# Substitutions in a nanobody directed at a Pseudomonas DUF6957 family protein

The target was a DUF6957 family protein from Pseudomonas.

Target sequence: MDLLPIVKIANRAGEPIAGVTMSSAPAVEEKLKRTSKPHCFVLAWIVIDVEEADILAPVGSHLLPMVMYGHHVVFDSTGRLKQGDAVLTQFATYYDARGIFETADTVHILLQQGFRKTAHMDTVRAAWAGTPGR

Starting nanobody (numbered sequentially, like the target): DVQLQASGGGSVQAGGSLRLSCVASQNILDFNIMGWYRQVPGSQRERVALINSRSTWIAGSVEGRFTISRDNAKNSIYLQMNNLKPEDSAVYYCRATTSGEYWGQGTQVTVSS

The predicted pose of the binder on its target:
């Protein structure tokens, strides 16, 4: 993983924002288990508003101009990510501003406090290109 | 042919509120995403707020002051603008996407100090 784009994002000013508390996480997971969609618990996360993402709203798109970087995966229901792995998502299809960040394939439960930051689309593309398996 | 009609603009003093409306000529459940953009002359259009079937997005510059909502029965989306500032002055445009992209005519918002 090329860490320079991630460091640029992490070093920007951002607003602290609450996610799902550790005490409420089991109830959140119970609701998510009623669906077949994979889920992932994440600590130390940043929700990122993507500047110049108008190219993300192609005809037929339902994507929001947001991605999420998590420094620390706690649990991934598919087993593909291990505890302690970092994760950088694709664009969100849903975000409730209370710790549920969903992409087309995965619901991310954002634990405890994280940050909301802004990054240019070029930085996000560079971060995606540096991420294995993309 | 999708028609989008934006309304609700006007003049208001700083700290005031306005509510913009955008009425679509078809069922808004057929759109993937709708939203509001704004433009000051000589500048690029800026995303203000977006709504899809499940959630909303609000630009950081207006977070806490603006909210987007929809009323499926009226085929409408709304932008509630509170605590308006002079820098919010712009022409506001409604946008919707499906297989195509559609824009409403703008509605002017003017905020005086």
């Amino acid at each position: 993983m090329d860490l320079l784009p991630i460091v640029k994002i992490a070093n920007r000013a951002g607003e602290p924002i609450a996610g799902v508390t550790m005490s409420s996480a089991p109830a959140v997971e119970e609701k998510l288990k009623r669906t077949s969609k994979p889920h992932c618990f994440v600590l130390a996360w940043i929700v990122i508003d993507v500047e110049e993402a108008d190219i993300l709203a192609p005809v037929g798109s339902h994507l929001l101009p947001m991605v999420m970087y998590g420094h620390h995966v706690v649990f991934d229901s598919t087993g593909r990510l291990k505890q302690g792995d970092a994760v950088l998502t694709q664009f969100a299809t849903y975000y409730d501003a209370r710790g549920i960040f969903e992409t087309a394939d995965t619901v991310h439960i954002l634990l405890q406090q994280g940050f909301r930051k802004t990054a240019h689309m070029d930085t996000v593309r560079a971060a995606w290109a540096g991420t294995p398996g993309r | 042919d999708v028609q989008l009609q934006a309304s609700g603009g006007g003049s208001v003093q700083a700290g005031g509120s306005l509510r913009l409306s955008c009425v679509a000529s078809q069922n808004i459940l057929d759109f993937n995403i709708m939203g509001w953009y704004r433009q000051v002359p000589g500048s690029q259009r800026e995303r203000v707020a977006l709504i899809n079937s499940r959630s909303t997005w609000i630009a950081g510059s207006v977070e806490g002051r603006f909210t987007i909502s929809r009323d499926n029965a009226k085929n409408s989306i709304y932008l509630q603008m509170n605590n308006l500032k002079p820098e919010d002055s712009a022409v506001y445009y409604c946008r919707a996407t499906t297989s195509g992209e559609y824009w409403g005519q703008g509605t002017q918002v003017t905020v005086s100090s």

All structures and binding outcomes described here came from computation, not measurement.

## CDR2 and the neighboring loops

The first variant was N52I/R54K/G100F. In the binder, Asn52 had hydrogen-bonded to the backbone of target His62 and Thr93, Arg54 had rested on target Tyr94 and formed a salt bridge with Glu102, and Gly100 had no lasting partner. The calculation strongly disfavored the variant. No reliable complex emerged, perhaps partly because isoleucine cannot make asparagine's side-chain hydrogen bonds.

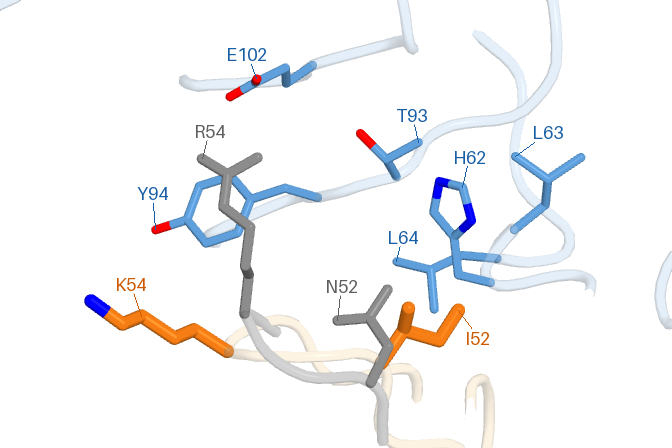
N52I/R54K laid onto the earlier pose near target His62, Thr93, Tyr94 and Glu102, with old side chains gray, new ones orange and target residues blue. These views use one predicted model apiece and draw its polar contacts as dashes; the description keeps to bonds found in a majority of the models.

N52E/T56Y/I58E/G100D altered the same asparagine and glycine, along with Thr56, which had grazed target Leu64 and Tyr95, and Ile58, whose backbone had bonded to target Arg116. This combination was expected to hurt badly. Its position on the target was uncertain. Glutamate is longer than asparagine and lacks its donor group, which may have spoiled the bonds at position 52.

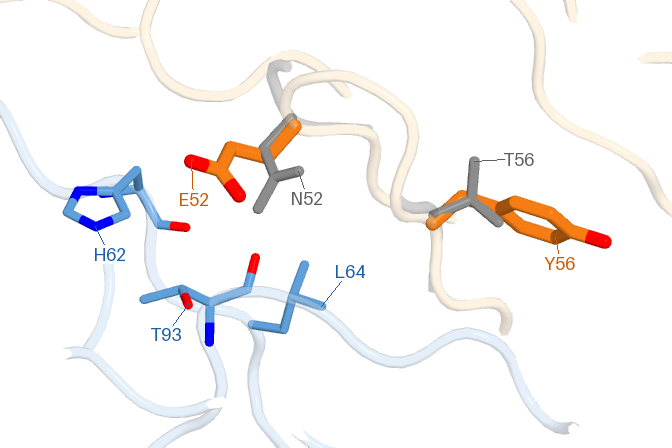
N52E/T56Y laid onto the earlier pose beside target His62, Leu64 and Thr93.

I33L/T56G/T98G replaced three lightly engaged residues: Ile33 near target Ser61, Leu63 and Leu64, Thr56 near target Leu64 and Tyr95, and Thr98 near target Val59 and Gly60. The variant was strongly favored and became the incumbent. Leu33 also brushed target His62, while the glycines made little or no contact. These changes did not explain the gain, although removing β-branched side chains may have let the loops settle more easily.

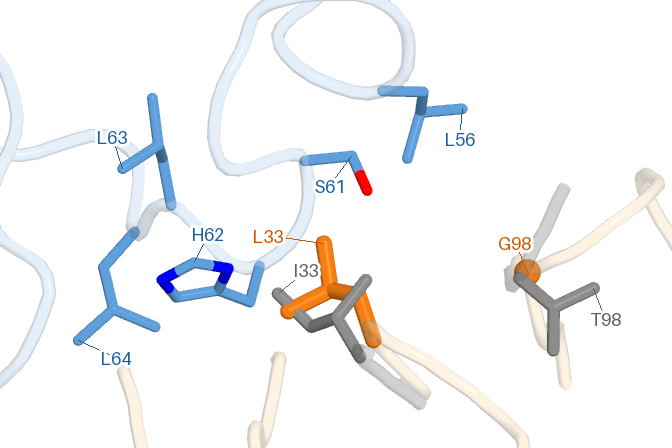
I33L/T98G near target Leu56 and Ser61 to Leu64.

In L50V/T97S/S99K/G100D, only binder Leu50 had held a steady contact, against target Pro65. The substitutions were expected to help and were carried forward together. The binder's Val50 kept that contact, Ser97 lightly met target Val59 to Ser61, and Lys99 and Asp100 grazed target Val59. A closer approach of CDR3 to this target loop may have contributed.

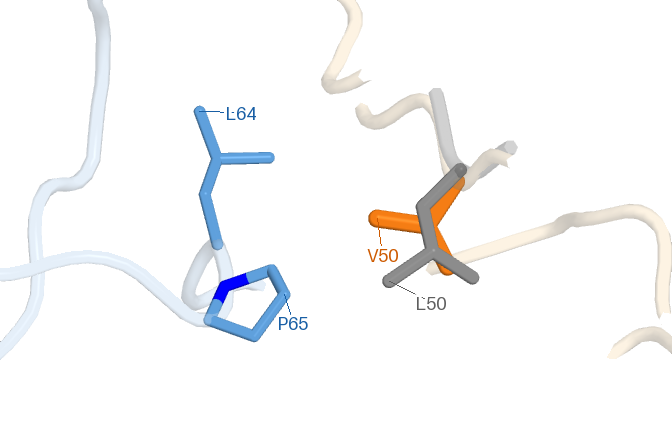
L50V beside target Leu64 and Pro65.

## The Asp49, Pro65 and Tyr94 surfaces of the target

G56P/W57F/R95Y/G98P came next. Binder Trp57 had hydrogen-bonded to target Asp49 and lain against Pro65 and Met66, while Gly56 had no steady partner. In the incumbent, Arg95 bonded to the backbone of target Leu56 and Ala57, and Gly98 to that of target Gly60. The variant was heavily disfavored and could not be placed reliably. Phenylalanine lacks tryptophan's ring NH, and the prolines may have over-constrained their loops.

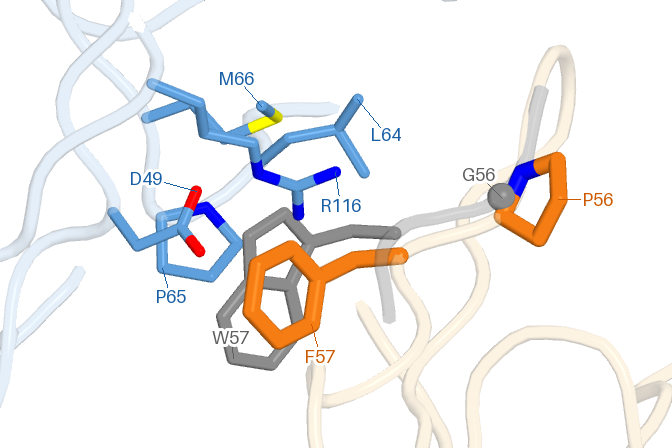
W57F/G56P near target Asp49, Pro65, Met66 and Arg116.

N52Y/R54Y/W57V/R95L exchanged four binder residues with polar links to the target: to its His62 and Thr93, Glu102, Asp49, and Leu56 and Ala57, respectively. A large loss in predicted binding followed, with no dependable model of the complex. The added hydrophobic character probably could not replace these directional interactions.

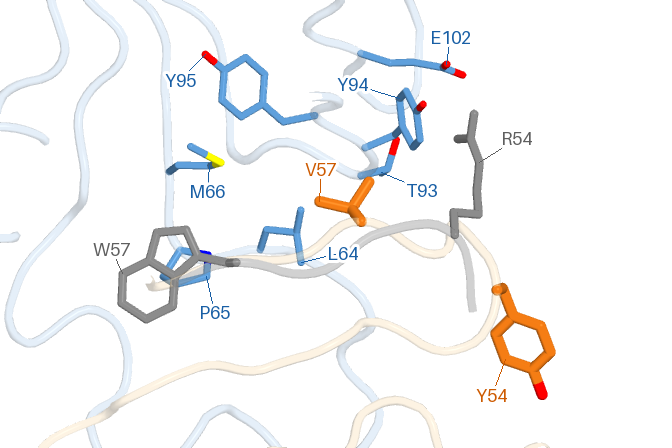
R54Y/W57V laid onto the earlier pose near target Pro65, Met66, Tyr94 and Glu102.

L33R/V50P/R54S/G98E changed Leu33, which had skimmed target Ser61 to Leu63, and binder Val50, which had leaned on target Pro65. It also replaced Arg54, the partner of target Glu102, and Gly98, bonded to target Gly60. The calculation weighed heavily against it and found no convincing arrangement. Serine cannot form a salt bridge, although any of the substitutions could have contributed.

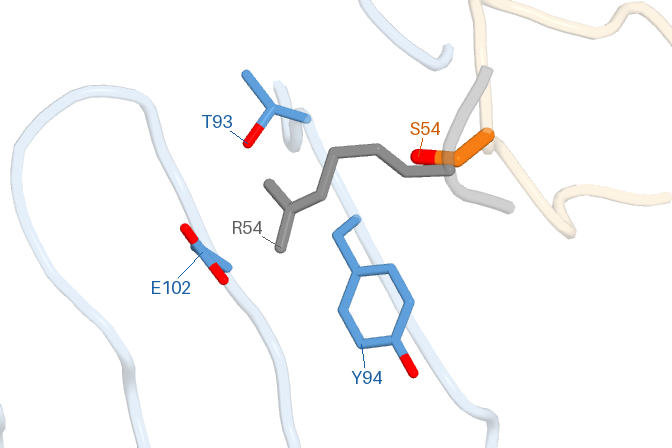
R54S laid onto the earlier pose beside target Thr93, Tyr94 and Glu102.

L33D/R54G revisited two of those sites, the leucine beside target Ser61 to Leu63 and the arginine on target Tyr94 and Glu102. The pair was expected to hurt severely. The binding mode became uncertain, plausibly because glycine offers neither charge nor a side chain for contact, or because aspartate suited the leucine's site poorly.

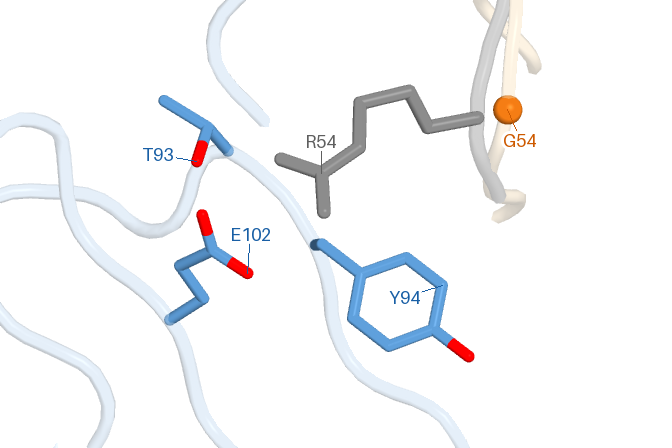
R54G laid onto the earlier pose beside target Thr93, Tyr94 and Glu102.

V50P/S55G/W57Y altered the binder's valine and tryptophan flanking target Pro65, together with Ser55, which had touched target Tyr94 and bonded to the backbone of Tyr95. The variant was strongly disfavored. Pro50 still met target Pro65, and Tyr57 kept the bond to target Asp49 but traded Pro65 for Arg116. Gly55 lost the serine's contacts. The binder shifted, with Asn32 moving its hydrogen bonding from target Gly60 to Ser61 and His62, and Gly98 releasing target Gly60. Preserving the Asp49 bond was apparently not enough.

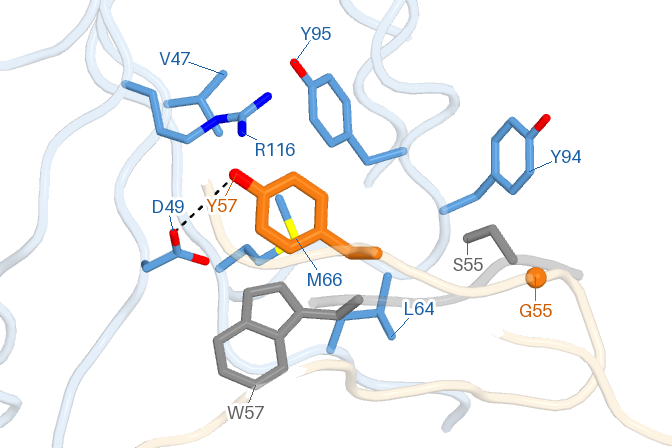
W57Y/S55G near target Asp49, Met66, Tyr94, Tyr95 and Arg116.

S55R/R95K replaced the serine against target Tyr94 and Tyr95 and the arginine bonded to target Leu56 and Ala57. It was expected to hurt considerably, and no trustworthy complex was obtained. Arginine may have been too large for position 55, while lysine has fewer hydrogen-bond donors to offer at position 95.

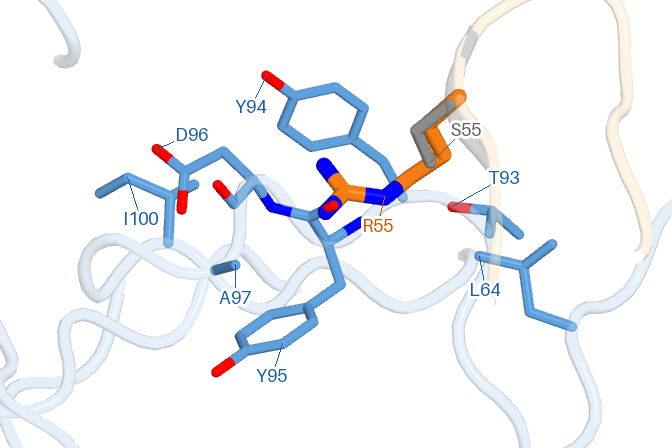
S55R laid onto the earlier pose near target Leu64 and Thr93 to Ala97.

N32Y/R54L/W57G/I58V included binder Asn32, which had bonded to the backbone of target Gly60 and lain against His62. The other three residues had engaged target Glu102, Asp49 and Arg116, respectively. The calculation strongly disfavored this set and left its placement unresolved. Losing both the salt bridge and the tryptophan ring was a plausible cause.

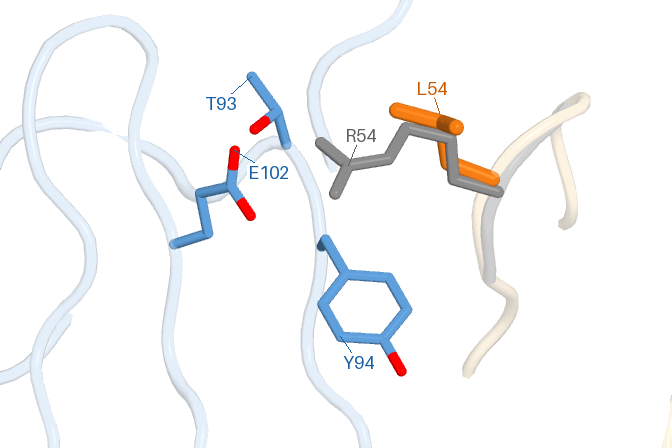
R54L laid onto the earlier pose beside target Thr93, Tyr94 and Glu102.

## CDR1, CDR3 and the target's Asp54 to His62 loop

F31L/E101G changed Phe31, which had no persistent contact, and Glu101, which had grazed target Leu56 and Val59. The variant was favored and became the incumbent. Leu31 brushed target Ser61, and Gly101 brushed target Leu56 and Ala57. The larger change was indirect: binder Leu33 now nestled against target Ile55 and Leu56 and made a backbone hydrogen bond with Ser61, while Gly98 released target Gly60. The smaller side chains may have given the target loop room to seat differently.

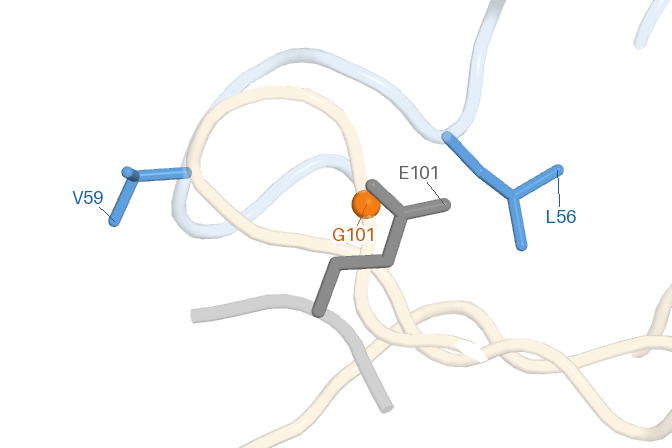
E101G beside target Leu56 and Val59.

N32D/S55G/D100N/G101H altered Asn32 and Ser55, bonded to the backbone of target Gly60 and Tyr95, respectively. It also changed Asp100, whose backbone now bonded to target Ala57, and Gly101, near target Leu56. The variant was expected to hurt substantially. Those hydrogen bonds disappeared, and Leu33 lost its hold on target Ile55 and Ser61, although Gly98 regained target Gly60. Asp32 stayed against target Gly60 and His62, probably losing its bond because a carboxylate cannot donate one.

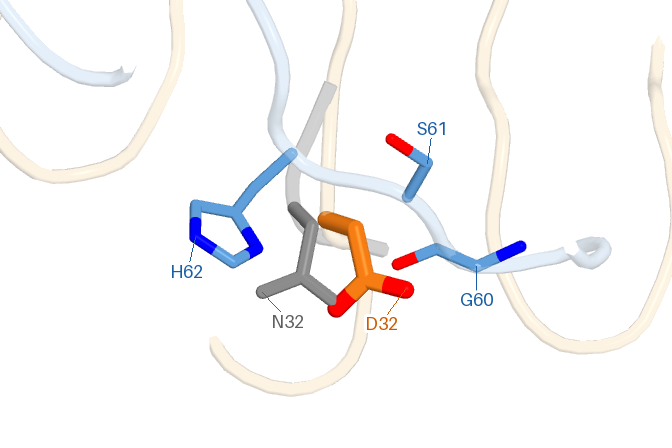
N32D beside target Gly60, Ser61 and His62.

I58E/R95K/S97M/G98W replaced Ile58, bonded to target Arg116, and three CDR3 residues. In the incumbent, Arg95 formed a salt bridge with target Asp54, Ser97 lay against target Leu56 and Ser61, and Gly98 made backbone bonds with target Leu56 and Pro58. The calculation came out strongly against the variant. Glu58 and Lys95 kept only faint contacts despite their suitable charges, Met97 retained only target Leu56, and Trp98 had no steady partner. Leu33 also lost its packing, suggesting that added bulk had displaced the target loop.

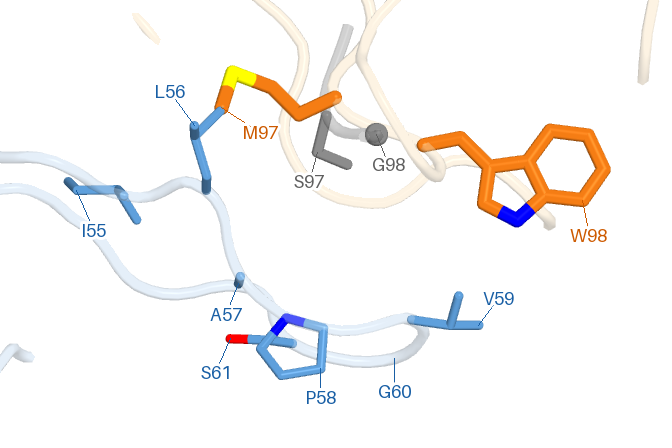
S97M/G98W along target Ile55 to Ser61.

## Contacts with target Gly60, His62 and Tyr94

N52T/R54W exchanged the asparagine bonded to target His62 and Thr93 and the arginine on target Tyr94 and Glu102. The pair was strongly disfavored, giving no well-defined complex. Threonine may have been too short to bridge the two backbone sites, and tryptophan could offer packing but no positive charge.

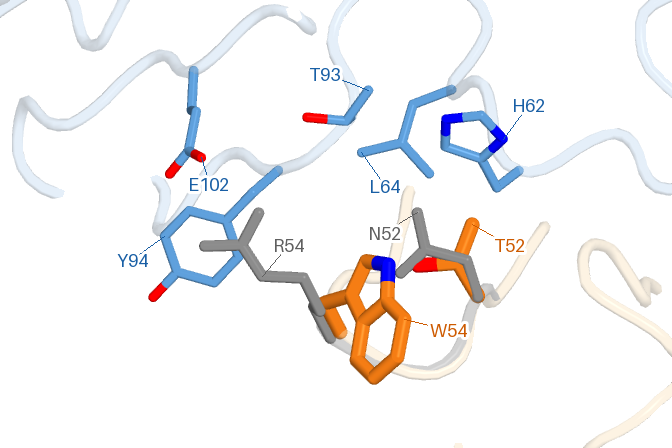
R54W/N52T laid onto the earlier pose near target His62, Thr93, Tyr94 and Glu102.

N32M/G98R changed Asn32, bonded to target Gly60, and Gly98, bonded to target Leu56 and Pro58. The expected harm was large. Met32 only skimmed target Ser61 and Arg98 only Pro58. Binder Leu33 and Tyr37 both lost contact with target Leu56, so the longer side chains seemed to have loosened the surrounding fit as well.

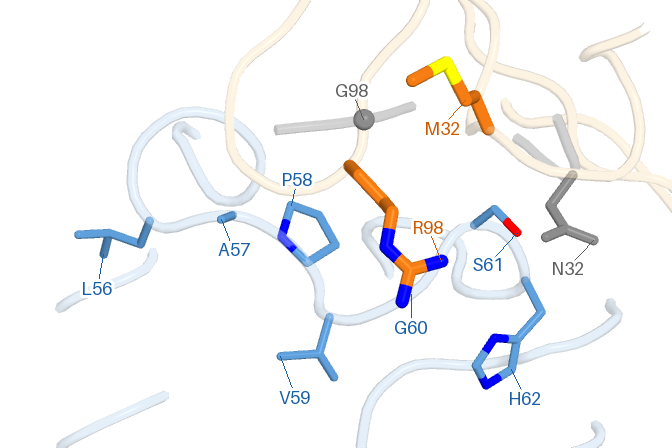
G98R/N32M along target Leu56 to His62.

R54K/S97Y/G98Y replaced the arginine paired with target Glu102 and the two small CDR3 residues against target Leu56, Pro58 and Ser61. This variant was also heavily disfavored and could not be positioned with confidence. The tyrosines may have crowded the target loop, so the result did not show whether lysine alone could serve at position 54.

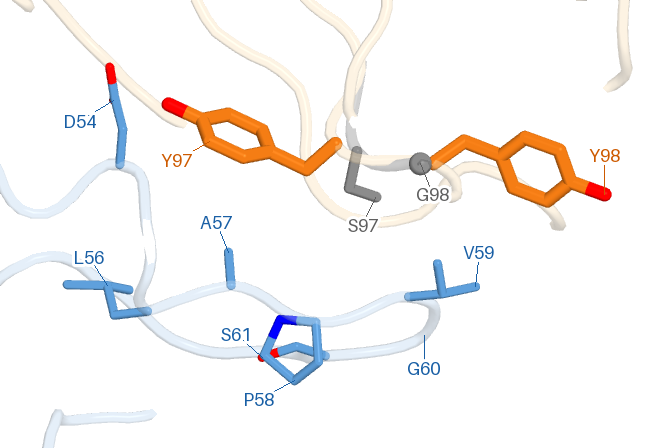
S97Y/G98Y along target Asp54 and Leu56 to Ser61.

R54S/S55I/R95H altered the arginines paired with target Glu102 and Asp54, and the serine bonded to target Tyr95. It was expected to hurt greatly. No credible complex formed, plausibly because neither salt bridge could be maintained and isoleucine lacks serine's hydroxyl.

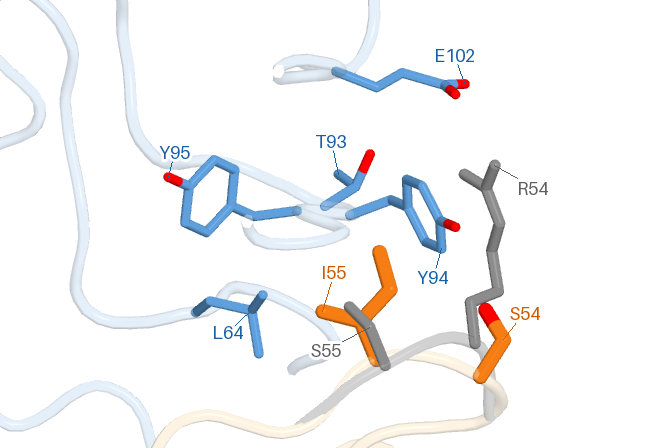
S55I/R54S laid onto the earlier pose near target Tyr94, Tyr95 and Glu102.

## The final design and the target's preferences

The best design was the incumbent established by F31L/E101G, carrying F31L/I33L/L50V/T56G/T97S/T98G/S99K/G100D/E101G in all. The calculation strongly favored it over the start and modelled its interface with confidence.

Final sequence: DVQLQASGGGSVQAGGSLRLSCVASQNILDLNLMGWYRQVPGSQRERVAVINSRSGWIAGSVEGRFTISRDNAKNSIYLQMNNLKPEDSAVYYCRASGKDGYWGQGTQVTVSS

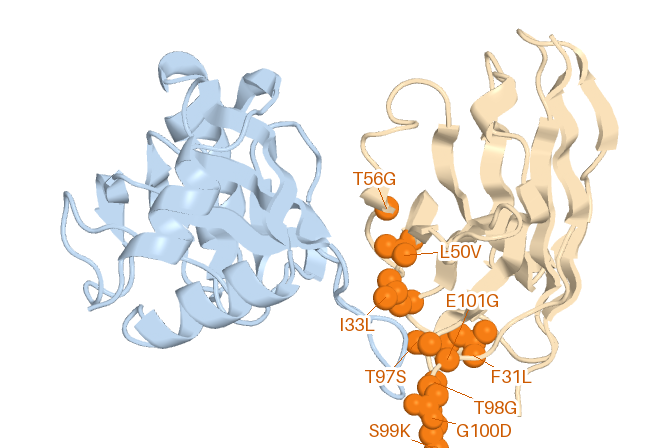
The final complex, with the target pale blue, the binder pale orange and side chains that differ from the start as orange spheres.

Because substitutions were always made in groups, the preference at any one position remained an inference. The predictions favored keeping the polar and aromatic core of CDR2: Asn52 and Ser55 for hydrogen bonds to the target backbone, Arg54 for target Tyr94 and Glu102, and Trp57 for target Asp49, Pro65 and Met66. A compact hydrophobic valine at binder position 50 suited target Pro65. Around this core, binder Arg47 bonded to the backbone of target Val50 and Ala53, and the Ile58 backbone and Glu63 held target Arg116.

Along the target's Asp54 to His62 loop, the predictions favored a hydrogen-bond donor at binder Asn32, hydrophobic packing from Leu33 and Tyr37, and arginine at position 95 for target Asp54. Small residues at binder positions 97, 98 and 101 accompanied close contact with this loop, including backbone bonds from Gly98 and Asp100. The changes to avoid, by these predictions, were bulk at those small positions, new prolines in the binding loops, and replacement of Asn32, Asn52, Arg54, Ser55, Trp57 or Arg95, even with similar residues.